Scientist: The target is an EthD domain-containing protein from Sporocadaceae: MAPVILNVAYPSGSDFNVEYYTSKHIPLAVEGWKAITSGLKDWKLYTPLGDNSPYAAVLEVTFESMEALVSVQTKAPAELQTKLKEDLVNYSTKPPSMWVSELKASL

The starting antibody Fv, numbered sequentially along each chain, is: VH: EVQLVESGGGLVKPGGSLKLSCAASGFTFSLYAMSWVRQTPEKRLEWVATISFLGEKTYYPDSVKGRFTISRDNAKNSLYLQMSSLRSEDTAMYYCARDSNQFWFWGYFEYWGQGTSVTVSS VL: EIVLTQSPALMAASPGEKVTITCSVSLSLKGIYIFWYQQKSETSPKPWIYGASDLASGVPVRFSGSGSGTSYSLTISSMEAEDAATYYCQQDRRSPWTFGGGTKLEIK

Modelled complex:
Amino acid sequence: MAPVILNVAYPSGSDFNVEYYTSKHIPLAVEGWKAITSGLKDWKLYTPLGDNSPYAAVLEVTFESMEALVSVQTKAPAELQTKLKEDLVNYSTKPPSMWVSELKASL
Amino acid sequence: EVQLVESGGGLVKPGGSLKLSCAASGFTFSLYAMSWVRQTPEKRLEWVATISFLGEKTYYPDSVKGRFTISRDNAKNSLYLQMSSLRSEDTAMYYCARDSNQFWFWGYFEYWGQGTSVTVSS
Amino acid sequence: EIVLTQSPALMAASPGEKVTITCSVSLSLKGIYIFWYQQKSETSPKPWIYGASDLASGVPVRFSGSGSGTSYSLTISSMEAEDAATYYCQQDRRSPWTFGGGTKLEIK
């Protein structure tokens, strides 16, 4: 099974709060998702150097397989999903774009 | 280009059943949550159903819960709405809609089909 | 459920006039996120504004969105004939996802 990445990207101009996101929002998501699957491997948050990026922040969440990612989506309690969505106002004025990528090549 | 083409609408008597279809193309269908949204003759827009990208979860408002079933066939790039126990207030144009995000359903309908008309009348 | 009330239900504007359409939300909850759709006669709705203020792709810059809490608006800085349409607001904060009743905007 190939690893997959959930990408979560917040547009530029979102007043994105990196400290809140990393100290409050991501732990809320990761603790909840780790209760569902052992296949969440890591996460990385990137912010741009300079002002040519369409995004203020990009999160990459690595799952060991598509099955691990799907298990989170299917088994996450409705309360957790609601908390994560409602928390947006605390770190961004704009919603994220989300997409799934698979590894095709690496060093 | 993203295309969503609905079919299966028609005239049906109260208490009847009807199955709507939506053919999707121009994107990787199996990575998107899909929804049905309807527009009444009074031009009100109403969310009707959502299905997760592999079909593992479905969501409905109380007005149709227990009467409508959303489903999908990812091998055929197709979305369905099975409607039963139809009532006159179900009369509407039914649109197939795609959410903007692949993992999490946000309730933002980025792409809409042309719609298929359903009339429930005795 | 969250009720969205649009006003006016119907209005007309001359070319060049400023137009403001409002969307009032029944609950003042943090994280209410308002979307706007444009619908022309006999077509499906099209995304127009997301995040209360961000224009969808291809939307003219004369459009803007604003608001917070329980009050949101869509503004056209200078009306053009092609802007005649029905505009809907929508909330995504809580299921069921609900829409405003629409504002039909006509050209004088």

Every structure and effect here comes from a computer model's assessment of the interface, with no lab measurement behind it.

What does light D92N do?

Colleague: It is predicted to diminish binding. The CDR-L3 residue keeps its backbone hydrogen bond to target Lys85, but neutral asparagine cannot keep the salt bridge. Heavy Gln102 also loses its backbone pairing with target Met98, so charge may be only part of the explanation.

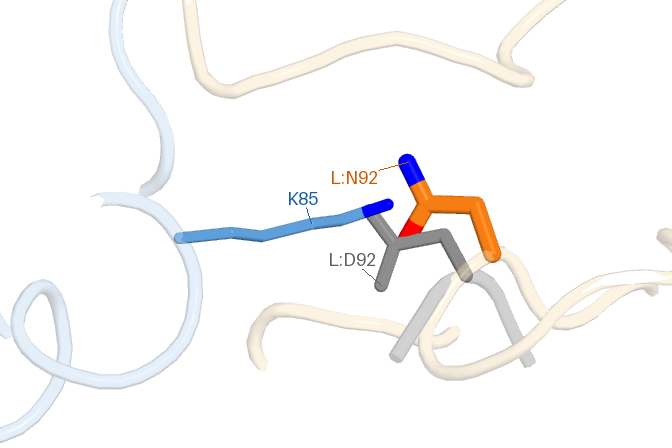
Light D92N beside target Lys85, with the old side chain gray, the new one orange and target residues blue. In every panel, a dashed line is a polar contact in that particular model; the text counts only contacts that most of the models share.

Scientist: How about heavy K57R + heavy F103I + light R94Y?

Colleague: Predicted binding is stronger, making this the template, our running best. In CDR-H3, the smaller Ile103 leaves target Leu6, Trp33 and Leu69, and heavy Trp104 takes over that hydrophobic pocket, perhaps fitting it better. Heavy Arg57 still holds target Thr74, while light Tyr94 gives up a salt bridge to target Glu86. No single mutation can be credited.

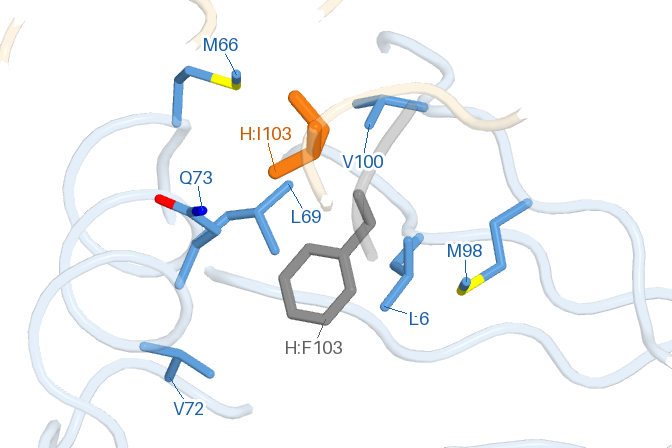
Heavy F103I with target Leu6, Leu69, Gln73 and Val100.

Scientist: And heavy F53A + heavy R57K + light I32A?

Colleague: Together they are predicted to be harmless, with no gain, so the template stays. Heavy Ala53 loses target Val70 and Gln73, heavy Lys57 adds a hydrogen bond to target Ala76's backbone, and light Ala32 trades target Lys85 and Leu88 for Lys94. These changes may cancel out.

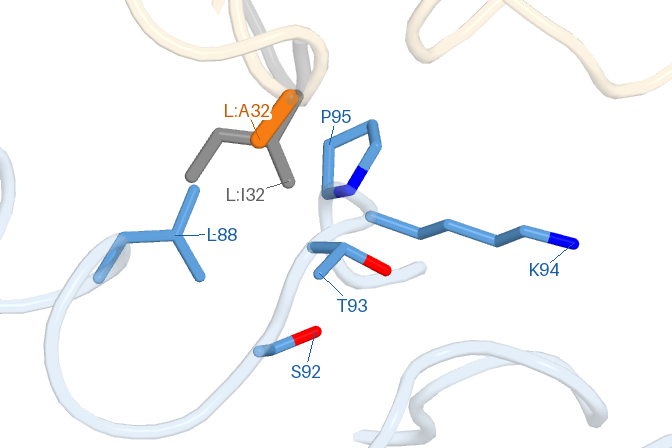
Light I32A with target Leu88 and Lys94, the old binder overlaid on the new pose.

Scientist: What happens with heavy Q102M + heavy W104S?

Colleague: That is a predicted loss. Methionine still rests against target Trp99 but lacks glutamine's hydrogen bonds to the Met98 and Val100 backbone on that strand. Small, polar serine abandons the pocket tryptophan filled. Either could be responsible.

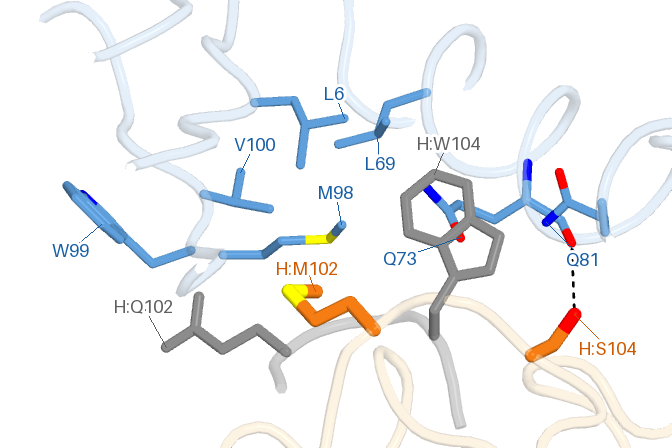
Heavy Q102M + heavy W104S with target Leu6, Leu69, Met98 and Trp99.

Scientist: What about heavy F53L + light Y33W?

Colleague: The pair is predicted to boost binding and becomes the template. In CDR-L1, tyrosine hydrogen-bonded to target Glu86, whereas tryptophan lies against Lys85, Leu88 and Val89. Its broad ring plausibly suits that largely nonpolar helix face. Heavy Leu53 keeps target Gln73 but loses Val70, and its share is unknown.

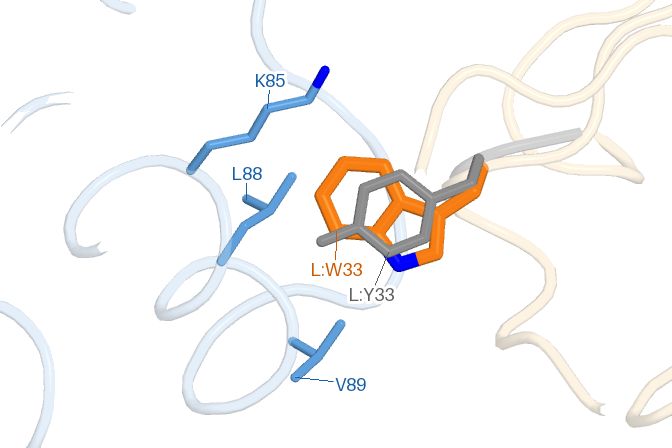
Light Y33W with target Lys85, Leu88 and Val89, the old binder overlaid on the new pose.

Scientist: Does heavy E110A change anything?

Colleague: It is predicted to be helpful and is carried forward. Neither side chain at this CDR-H3 position has a lasting target contact. Heavy Ile103 gains a backbone hydrogen bond to target Gln73 and heavy Trp104 loses target Gln81, but the contacts offer no clear explanation.

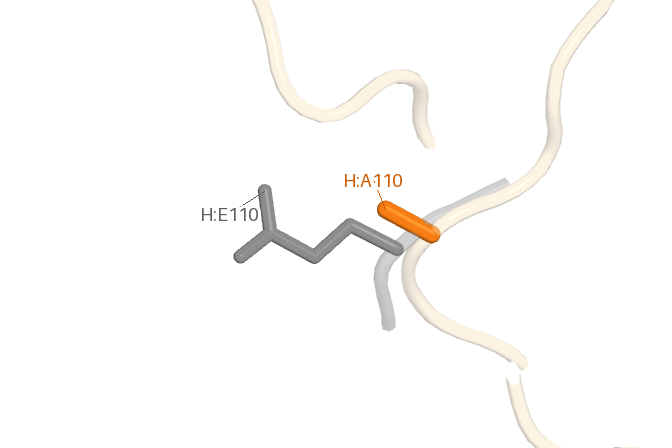
Heavy E110A, with no target residue close enough to draw.

Scientist: What comes of heavy L53R + heavy R57Y + light W33I?

Colleague: A large predicted loss. The old residues met target Val70 and Gln73, the Ala76 backbone, and the Leu88 helix face, respectively. The model cannot place the new variant reliably, so its contacts are unknown and blame cannot be assigned.

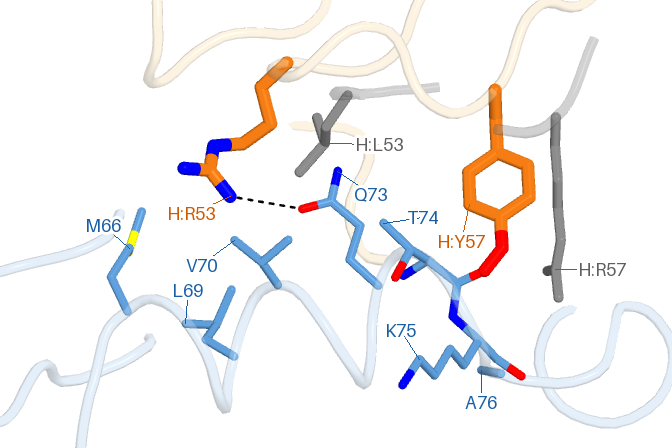
Heavy L53R + heavy R57Y with target Val70, Gln73, Thr74 and Ala76.

Scientist: And heavy E56R + light R93L?

Colleague: Predicted binding is stronger, and both enter the template. In CDR-H2, Arg56 keeps target Thr74 and forms a salt bridge with target Glu67, which glutamate would repel. Light Leu93 loses its salt bridge to target Glu86 but nestles against Lys85 and Glu86, probably along their hydrocarbon stems. Either mutation could supply the gain.

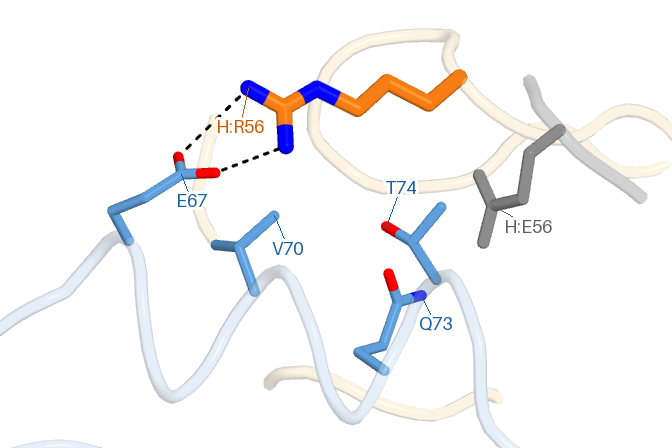
Heavy E56R with target Glu67, Val70 and Thr74.

Scientist: How does heavy W104F + light L29I fare?

Colleague: Predicted binding is about unchanged, so neither is kept. Phenylalanine retains target Trp33, Val72, Gln73 and Met98 while losing Leu6, Leu69 and Gln81, suggesting a smaller ring suffices. Light position 29 stays off the target.

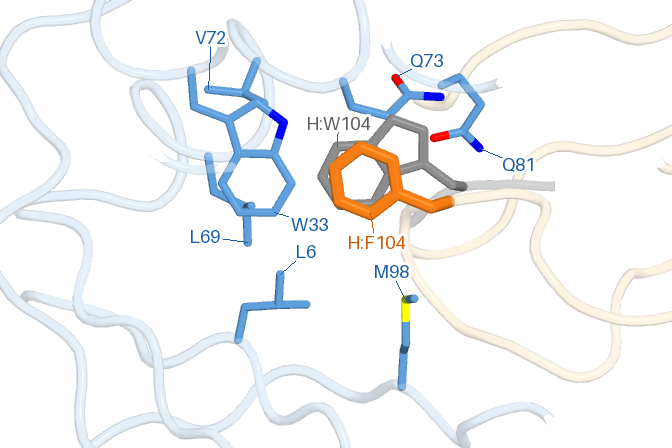
Heavy W104F with target Leu6, Trp33, Leu69 and Met98.

Scientist: What if the trial is heavy W104F + light D92N?

Colleague: That is predicted to be harmless, and the template stands. Phe104 occupies the pocket, this time reaching target Leu6 too. The salt bridges from light position 92 to target Lys85 and heavy Arg56 to target Glu67 both disappear, so neither seems essential here.

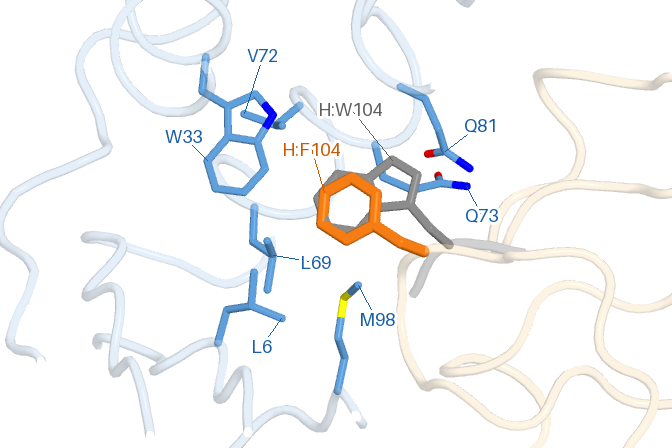
Heavy W104F with target Leu6, Trp33, Gln73 and Met98.

Scientist: What about heavy R57D + light G31R + light L93K?

Colleague: Predicted binding is much weaker. Heavy Asp57 only grazes target Thr74; unlike arginine or lysine, it cannot donate a side-chain hydrogen bond to the backbone there. Light Lys93 loses leucine's snug contacts, possibly repelled by target Lys85, and light Arg31 finds no partner. Their separate costs are unknown.

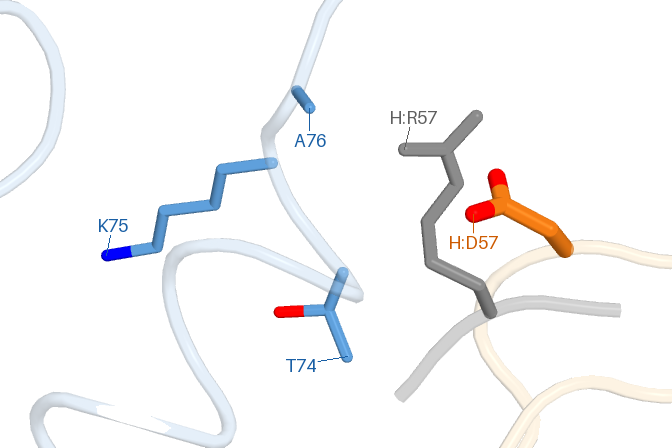
Heavy R57D with target Thr74, Lys75 and Ala76.

Scientist: And heavy Q102E + light G31F + light I32S?

Colleague: They are predicted to diminish binding sharply, and the pose moves. Heavy Glu102 loses glutamine's hold on the target's Met98 strand, perhaps because it lacks the amide donor. Light Ser32 gives up target Leu88, Lys94 and Pro95. Light Phe31 gains target Leu88, Val89 and Thr93, but its bulk may contribute to the shift.

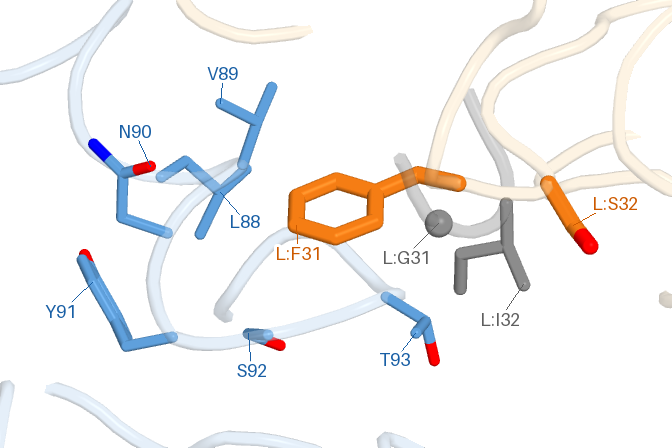
Light G31F + light I32S with target Leu88, Val89 and Thr93, the old binder overlaid on the new pose.

Scientist: What does light L93G do alone?

Colleague: It is predicted to be harmful. Glycine has no side chain to cover target Lys85 and Glu86, and it may loosen CDR-L3. Some heavy-chain contacts also change, but leucine's packing appears useful.

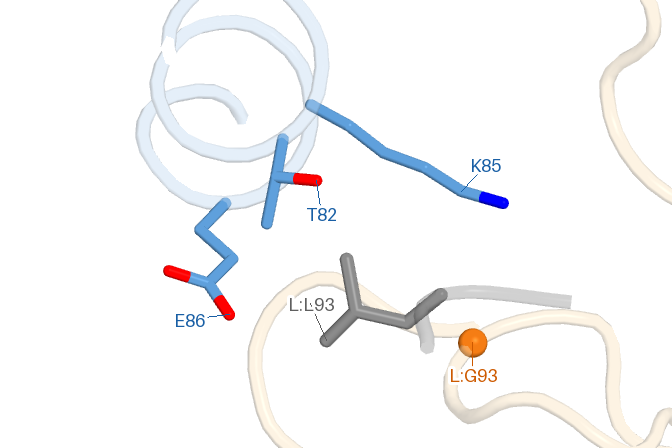
Light L93G with target Thr82, Lys85 and Glu86.

Scientist: How about heavy L53A + heavy W104F + light D92N?

Colleague: This is a predicted gain and the new template. The latter two mutations were neutral together, which points to heavy L53A in this combination. Leucine only brushed target Met66, Val70 and Gln73, and alanine leaves them. That may make room, since heavy Arg56 now reaches target Val70 and heavy Tyr59 hydrogen-bonds to target Gln73. Heavy Phe104 stays in the pocket, and light Asn92 keeps its backbone bond to target Lys85.

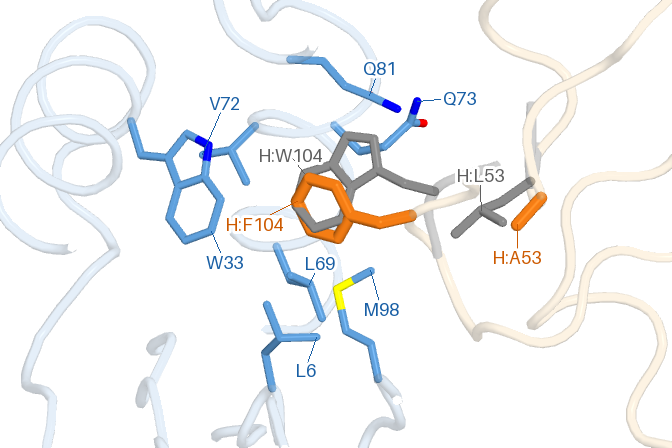
Heavy L53A + heavy W104F with target Leu6, Trp33, Gln73 and Met98.

Scientist: And heavy W106E + light W33F?

Colleague: Predicted binding is far weaker. Heavy Glu106 keeps the backbone bond to target Lys85 but loses tryptophan's cover of Pro95, Pro96 and Met98, a nonpolar patch probably ill suited to charge. Light Phe33 still meets target Leu88 but lacks the ring NH to bond with Lys85's backbone. Both may contribute.

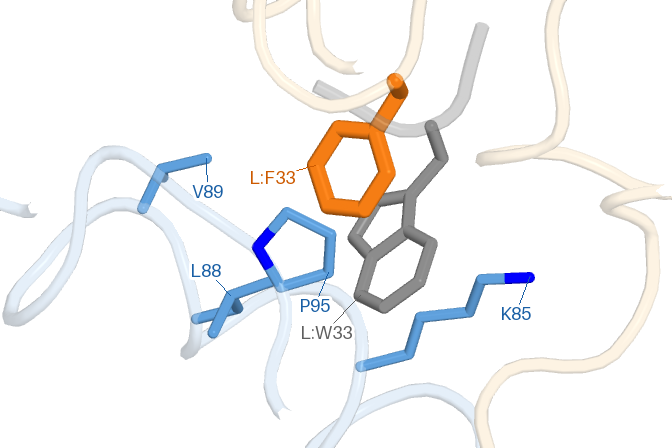
Light W33F with target Lys85, Leu88, Val89 and Pro95.

Scientist: Which design is best overall?

Colleague: The template from the heavy L53A + heavy W104F + light D92N trial. Its modelled interface is confident, and its predicted binding is far stronger than the starting design's: VH: EVQLVESGGGLVKPGGSLKLSCAASGFTFSLYAMSWVRQTPEKRLEWVATISALGRRTYYPDSVKGRFTISRDNAKNSLYLQMSSLRSEDTAMYYCARDSNQIFFWGYFAYWGQGTSVTVSS VL: EIVLTQSPALMAASPGEKVTITCSVSLSLKGIWIFWYQQKSETSPKPWIYGASDLASGVPVRFSGSGSGTSYSLTISSMEAEDAATYYCQQNLYSPWTFGGGTKLEIK

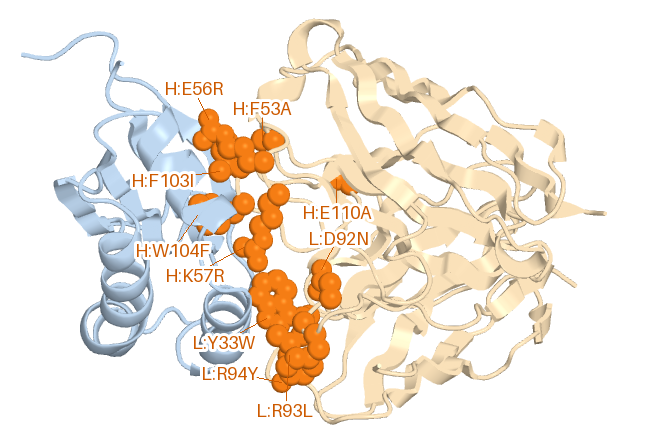
The whole final complex, target pale blue and binder pale orange, with side chains that differ from the start as orange spheres.

Scientist: So what does this target want from a binder?

Colleague: The predictions favor an aromatic ring at heavy 104 for the target's Leu6 and Trp33 pocket, with isoleucine at heavy 103, and glutamine at heavy 102 bonding to the Met98 strand. They favor tryptophans at heavy 106 and light 33, plus aliphatic residues at light 32 and 93, covering the target from Lys85 to Pro96. CDR-H2 does best with a small residue at 53 and positive ones at 56 and 57, near target Glu67 and Thr74.

They argue against stripping the side chain from light 93 and, although these mutations came in groups, against serine at heavy 104, acids at heavy 57, 102 or 106, and bulk at light 31. Several salt bridges appear expendable, while nonpolar packing and hydrogen bonds to the target's backbone seem to carry the interface.